# Substitutions in a minibinder against a Pseudonocardia polyketide cyclase/dehydrase

The binder covered a largely hydrophobic helical surface of a Pseudonocardia polyketide cyclase/dehydrase, bordered by charged side chains and a neighboring strand and loop. All structures, and all judgments of whether binding rose, fell or held, came from computation rather than measurement.

Target sequence: MVGVQRVMTVRTPAETVLRYLSDHGNSEIWDPTVRSSTRSDGGGPIVVGAAWRTVAVWGGRESELDHTLQELTAGRVVFVAENPAVSATEEIVVEPAEGGGSVVSFHARVRLKGLLKLAAPFLRREFERHGDELERILPPVLERLQGSAPAPPP

Starting binder, 77 residues: SDEEFIRAARSVIRAFRSLARDLSLEEFAEIMAEQVIDSPDLSMKQKRLFLRVLTRFAGKDDSYYFRLLRRLRERSQ

Modelled complex:
């Protein structure tokens, strides 16, 4: 099991942040490891059971994962991801902050399967780097949600 | 078969090397060797095969491989 956790503060209201992050298609914008994330369940509302096919890039290599929205509450979003090589959980907690903003907690965990378990020490390093990138990239993306209508996902 | 395992090992080593480009080849090989030796999921034969592939990947000689095999034997007690 390899994991990373980061906490960020933004000026965007919690409801807006949660709504944006509950659509895994938006991860193409804020997660540098996601090349694409496209609805795989025929579309429709973002509710528990919504699913995406994700193309992820790690170390210059592509892999495909199936992401499913497992939990969606007023303050919490949980995605589970699966392919033959890994299973992963992304937990996002969004809490209101004083002044109308939000505190966003991101916790990612991955379980490696088969010979990929031998990669754990290298993957721990990559997860920490990814967490640092996330802290840099995600807050400005969330801040822009207040300044304009969001464009359709790319 | 042993050939299939060796091909899988080679593929996995190359993939992991791409995640660790900032490490020297020697540092990478030592970390991989530790993971292989301590693996609960590999047979002793599979460990020996993997360590040989790793040794060749790292450009190391048979003395390095035999040191890895000694380490493996000592930890399997």

The helical patch comprised target L115, L116, L118, A119, P121 and F122, with K117, R125, E126 and the strand residue R61 at its margins. Below, residues numbered above 100 belong to the target, and all others to the binder unless stated. Each round was compared with the working design, the best found up to then.

## Round 1. A20→T + D22→Y

In the loop after helix 1, A20 touched F122 and D22 formed a salt bridge with R125. The pair of substitutions was predicted to weaken binding and was dropped. T20 still met F122, while Y22 lay against R125 without pairing with its charge. The lost bridge may have mattered, although neither change was tested alone.

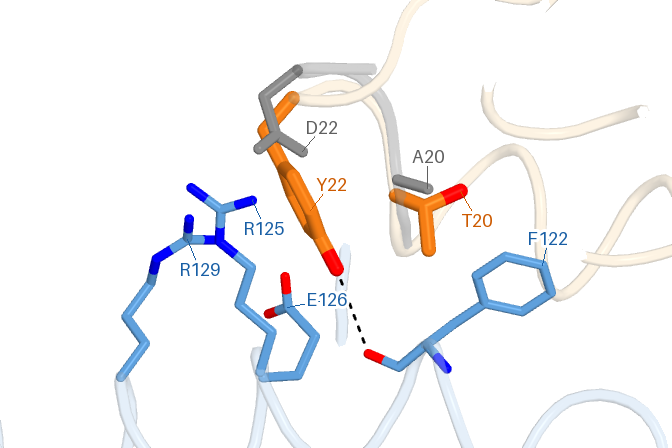
A20→T + D22→Y near target F122, R125 and E126, with old side chains gray, new ones orange and target residues blue. Here and below, any dashes link polar atoms that lie close in one sampled model; some don't hold up in repeat predictions, and the text doesn't count them.

## Round 2. D22→E + D41→Y

The loop aspartates D22 and D41 formed salt bridges with R125 and K117, respectively. With both substitutions present, the binder's predicted hold loosened. E22 preserved its bridge, but Y41 merely rested against K117; V12 also gained L116, and F16 lost L118. Removing the charge at 41 was a plausible cost, though the longer acid at 22 could have contributed.

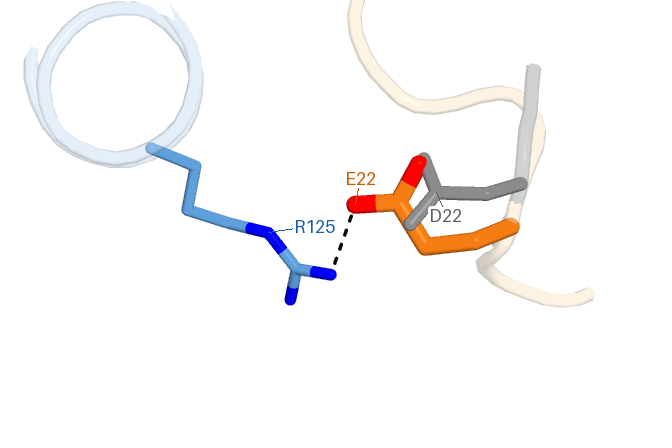
D22→E beside target R125.

## Round 3. R21→P

The loop residue R21 had no persistent target contact. Its proline mutant was classified computationally as about affinity-neutral and was not retained. P21 likewise stayed off the target, while L19 picked up F122. The loop apparently tolerated proline's restricted backbone here.

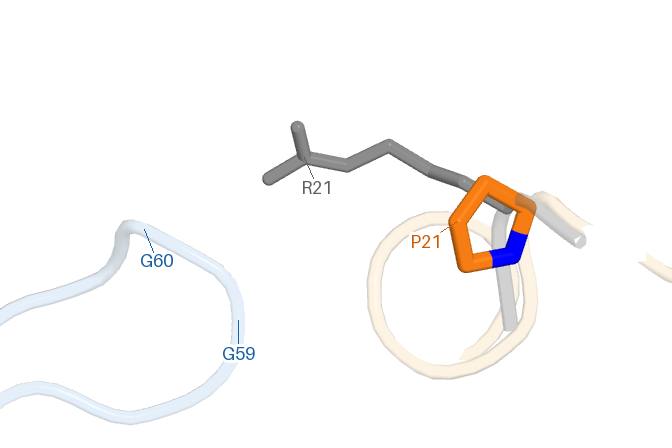
R21→P near target G59 and G60.

## Round 4. L23→M + F50→S

L23, in the loop, lay against F122, and F50 in helix 3 covered L115 and L118. The modelled outcome was a less stable complex. M23 maintained the F122 contact, whereas S50 no longer reached the target. A small polar side chain probably left the two leucines less well covered, though the methionine's share was unknown.

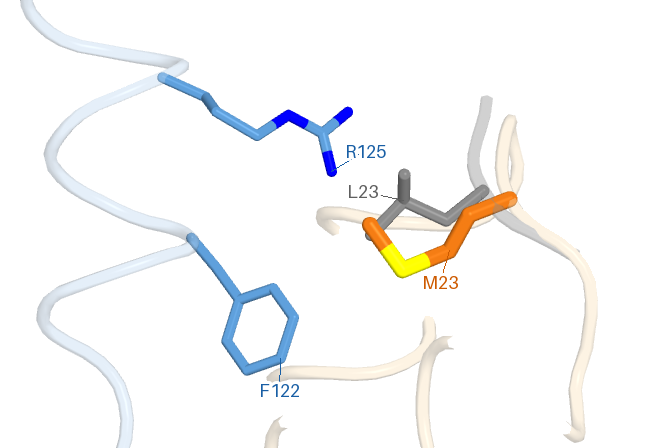
L23→M beside target F122 and R125.

## Round 5. F16→Q + A20→L

F16 projected from helix 1 onto L116, L118, A119 and F122, and A20 also adjoined F122. Upon substitution, the complex was predicted to form far less readily. No reliable binding arrangement emerged, so new contacts could not be assigned. A polar amide among hydrophobic groups or crowding at position 20 could have been responsible.

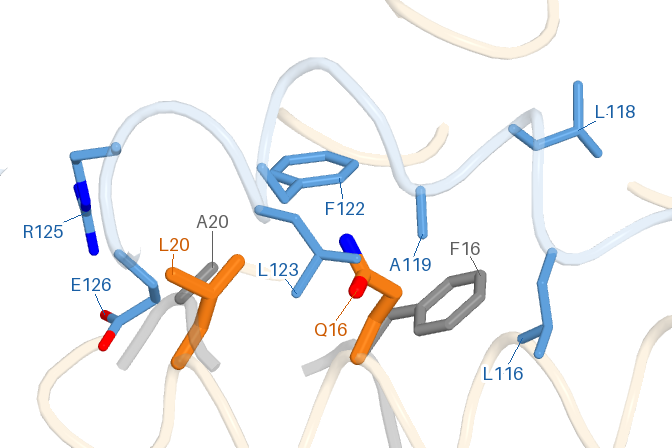
F16→Q + A20→L with target L116, L118, A119 and F122.

## Round 6. L19→I + R21→E

L19 in helix 1 touched E126, while R21 had no steady partner on the target. Relative to the working design, predicted affinity was neither appreciably raised nor lowered, and the pair was set aside. I19 instead met F122 and target G59, and E21 remained free. F16 exchanged L118 for L123, and L42 reached L118. This edge seemed to accept either aliphatic side chain, along with a nearby charge reversal.

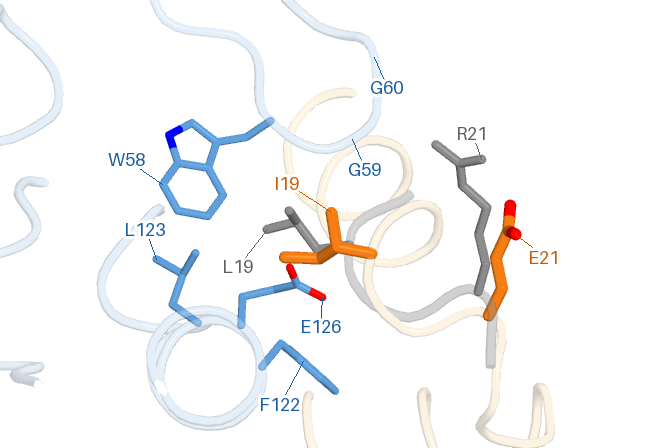
L19→I + R21→E near target W58, G59, F122 and E126.

## Round 7. F16→W

F16 sat among L116, L118, A119 and F122. Tryptophan in its place was predicted to weaken binding. W16 lost L118, added L112 and L123, and hydrogen-bonded to the L116 backbone, while V12, M32 and L42 also gained contacts. The broader interface brought no benefit, perhaps because accommodating the indole disturbed the fit.

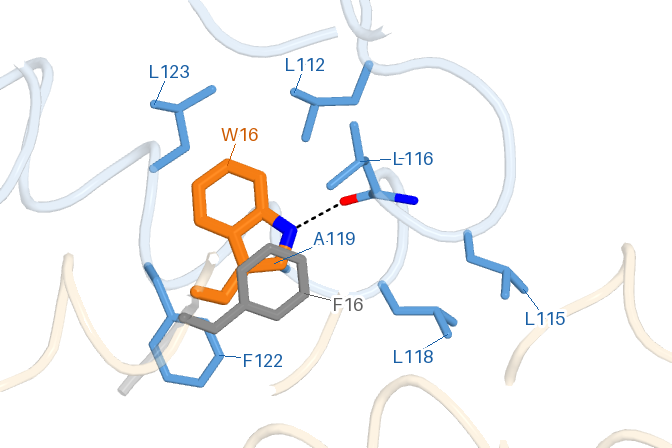
F16→W among target L112, L116, A119, F122 and L123.

## Round 8. A9→I

A9 in helix 1 only grazed L115. With isoleucine there, the binder's grip was expected to hold roughly steady, and the change was not kept. I9 made no lasting target contact, suggesting that the added hydrophobic bulk lay outside the interface.

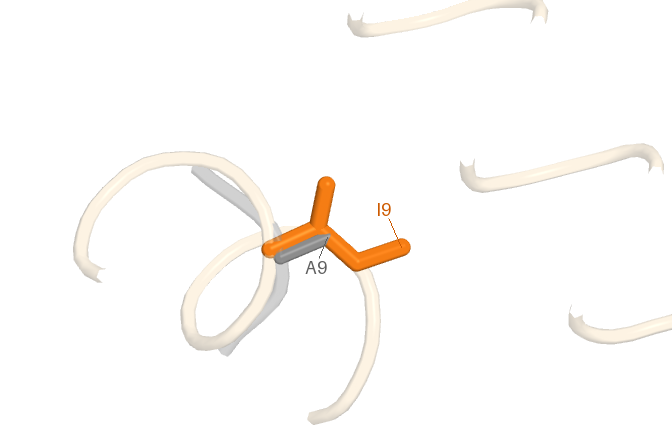
A9→I, with no target residue close enough to be drawn.

## Round 9. V12→I

V12 in helix 1 rested on L115. The mutant was classed as approximately neutral in predicted affinity, and valine stayed. I12 touched the same leucine, so its extra carbon apparently added little useful packing.

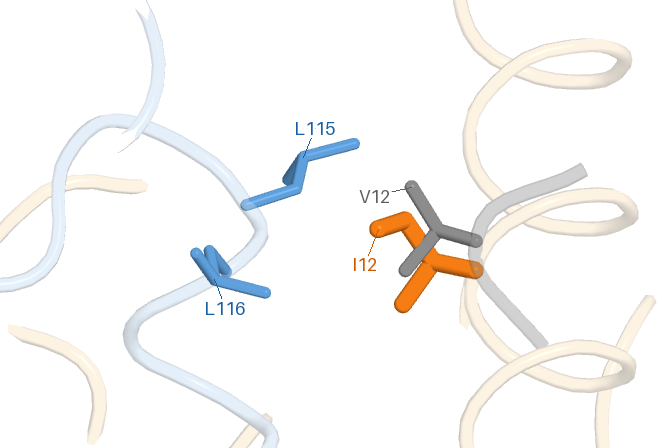
V12→I beside target L115 and L116.

## Round 10. F5→E + A15→T

Within helix 1, F5 contacted L115 and A15 contacted target R61. Together the substitutions left the computed stability of the complex about unchanged, and they were not adopted. E5 lost touch with the target, while T15 remained against target R61. The F5 contact thus appeared dispensable, possibly because V12 and F50 also covered L115.

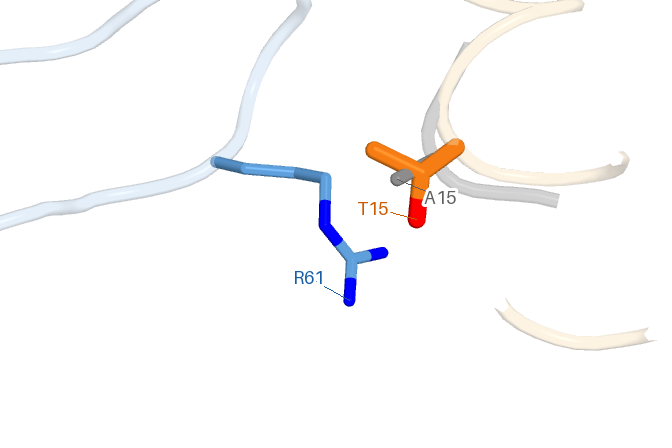
A15→T beside target R61.

## Round 11. V12→A + D61→G

V12 leaned on L115, whereas binder D61 lay in a loop with no stable target contact. Upon these substitutions, the modelled complex formed more readily, and this became the working design. A12 still touched L115, F16 now reached it too, and G61 stayed clear of the target. Alanine may have let helix 1 settle differently, or glycine may have eased the loop's conformation; their effects were not separated.

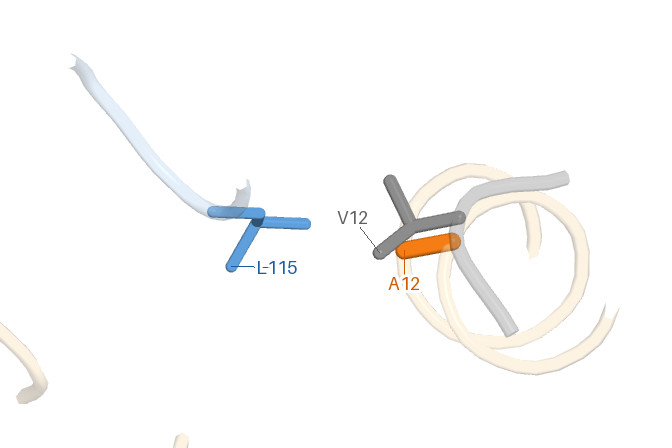
V12→A beside target L115.

## Round 12. F16→Y + F28→A

F16 now spanned L115, L116, L118, A119 and F122, and F28 in helix 2 adjoined F122. Against the new working design, predicted affinity was greatly lowered. Y16 hydrogen-bonded to the L115 backbone and kept the other contacts, and A28 still touched F122. R21 gained a hydrogen bond to the backbone of target G59, while L19 lost a contact with L123. Burying a hydroxyl or removing a ring beside F122 may have outweighed the new bonds.

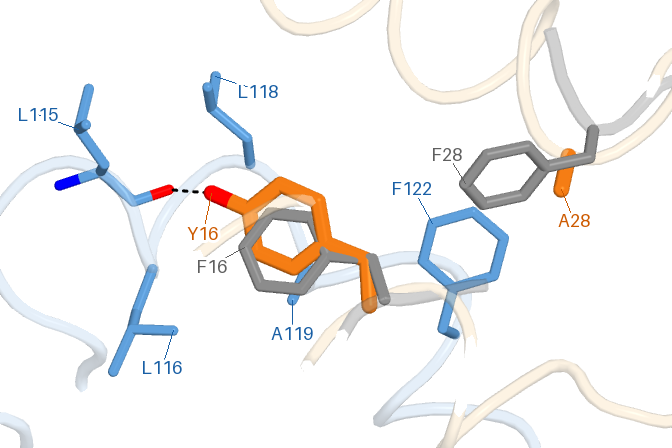
F16→Y + F28→A with target L115, L116, L118, A119 and F122.

## Round 13. A20→L + F28→L

Both A20 and F28 bordered F122. The two leucines were predicted to weaken binding severely. L20 touched F122, but L28 did not engage the target. Although Q35 gained F122, L23 lost it, F16 lost L115, and the D22–R125 bridge broke. Shifting bulk from one position to the other probably distorted the pocket around F122.

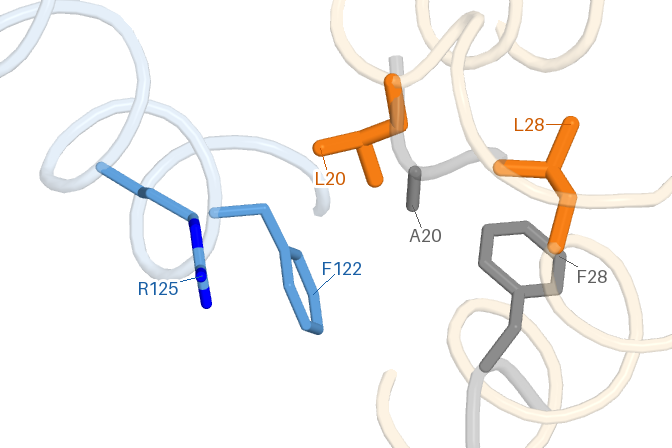
A20→L + F28→L beside target F122 and R125.

## Round 14. M32→I + F50→K

M32 in helix 2 met F122, and F50 lay over L115 and L118. Given both substitutions, the binder's hold was expected to loosen drastically. The model offered no dependable placement of the binder. Lysine would put a charge against the target's leucines, consistent with the loss that accompanied serine here, but the branched isoleucine might also have fitted poorly.

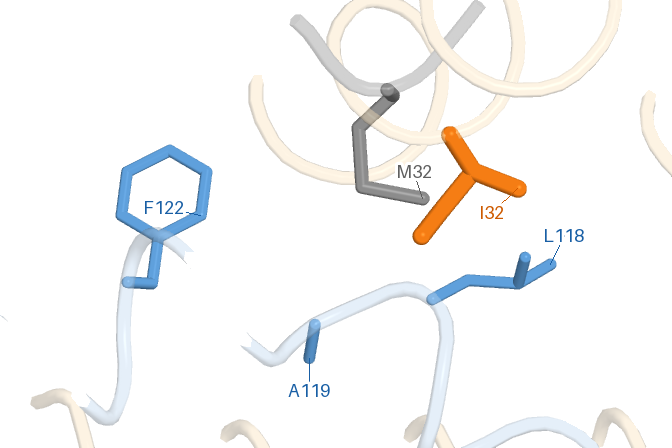
M32→I near target L118, A119 and F122.

## Round 15. F16→L

F16 bridged the patch from L115 and L116 across L118 and A119 to F122. The leucine mutant was classified by computation as strongly affinity-reducing. L16 retained only L118 and A119. With no accompanying substitution, the loss could be assigned to this position, where hydrophobic character alone was evidently insufficient.

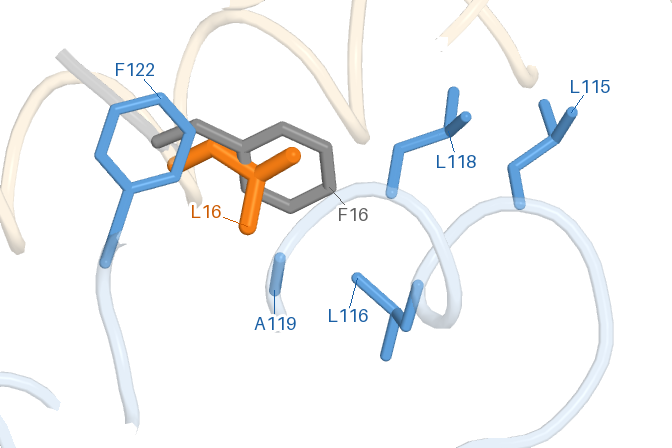
F16→L among target L115, L116, L118, A119 and F122.

## Round 16. F16→L + D41→V

F16 occupied the middle of the hydrophobic patch, and D41 paired with K117. The predicted outcome was a greatly destabilized complex. L16 touched only A119, V41 left the target, and L19 lost L123. Because F16→L alone had produced a large loss, the cost of breaking the salt bridge could not be judged.

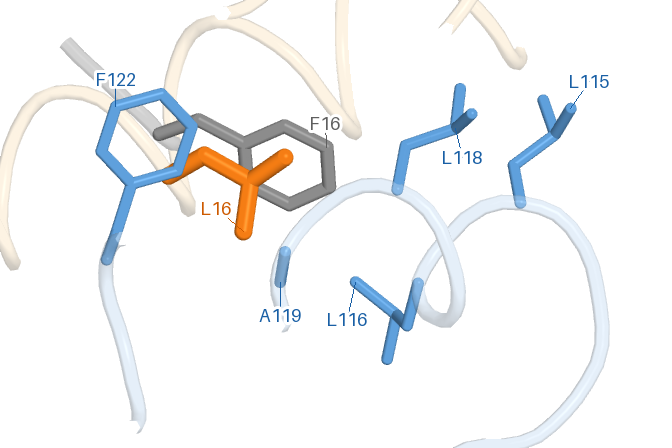
F16→L with target L115, L116, L118, A119 and F122.

## Round 17. Q35→Y + S39→M

Q35 in helix 2 lay along L118 and P121, while the loop residue S39 just brushed L118. Upon substitution, the complex was computed to form much less readily, and no trustworthy bound arrangement was found. Two larger side chains may have overcrowded this flank of the target helix.

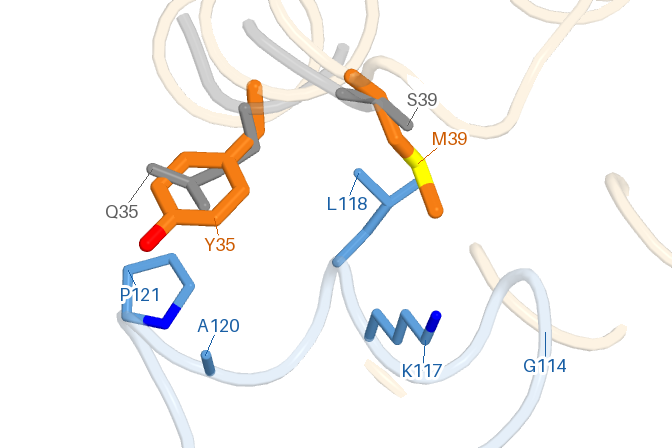
Q35→Y + S39→M near target K117, L118 and P121.

## Round 18. F16→A

F16 contacted L115, L116, L118, A119 and F122. With alanine in its place, predicted affinity was raised relative to the working design, and the substitution was kept. A16 touched only A119 and F122. Nearby, L19 lay against F122, L123, E126 and target W58, S18 met target R61, and M32 reached L118. A minimal side chain may have allowed the helices to seat more closely. Size alone could not be the explanation, however, since leucine had fared far worse than phenylalanine, and the contacts did not account for that difference.

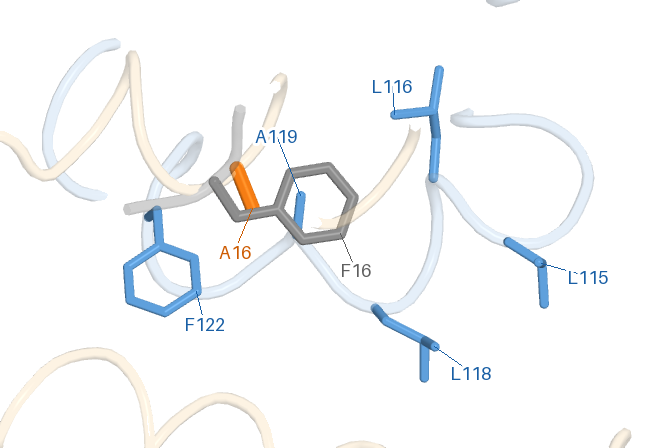
F16→A among target L115, L116, L118, A119 and F122.

## The final design and what the target favors

The best design carried V12→A + F16→A + D61→G. It was predicted to bind far better than the starting binder, with a confidently modelled interface.

Final sequence: SDEEFIRAARSAIRAARSLARDLSLEEFAEIMAEQVIDSPDLSMKQKRLFLRVLTRFAGKGDSYYFRLLRRLRERSQ

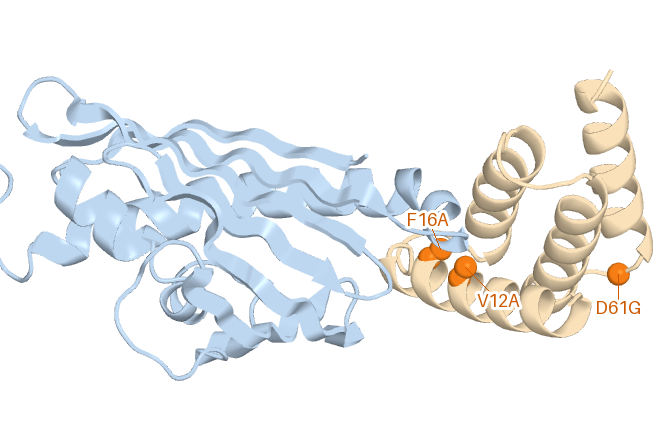
The final complex, with the target pale blue, the binder pale orange and side chains that differ from the start as orange spheres.

The predictions favored a close hydrophobic enclosure of F122, built from A16, L19, A20, L23, F28, I31 and M32. L118 was covered by M32, Q35, V36 and F50, and L115 by F5, A12 and F50. Alanine was preferred at 16, the only gain traced to a single substitution; tryptophan and leucine were unfavorable there, as were pairs containing glutamine or tyrosine. Alanine at 12 was favored together with glycine at binder position 61. Positions 5, 9, 15 and 21 tolerated the changes tried, and 19 accepted isoleucine.

On evidence from paired substitutions only, the predictions also favored keeping a small residue at 20, phenylalanines at 28 and 50, and aspartates at 22 and 41 opposite R125 and K117. They argued against polar groups at 50, added bulk at 35 and 39, and enlarging side chains simply to touch more of the target.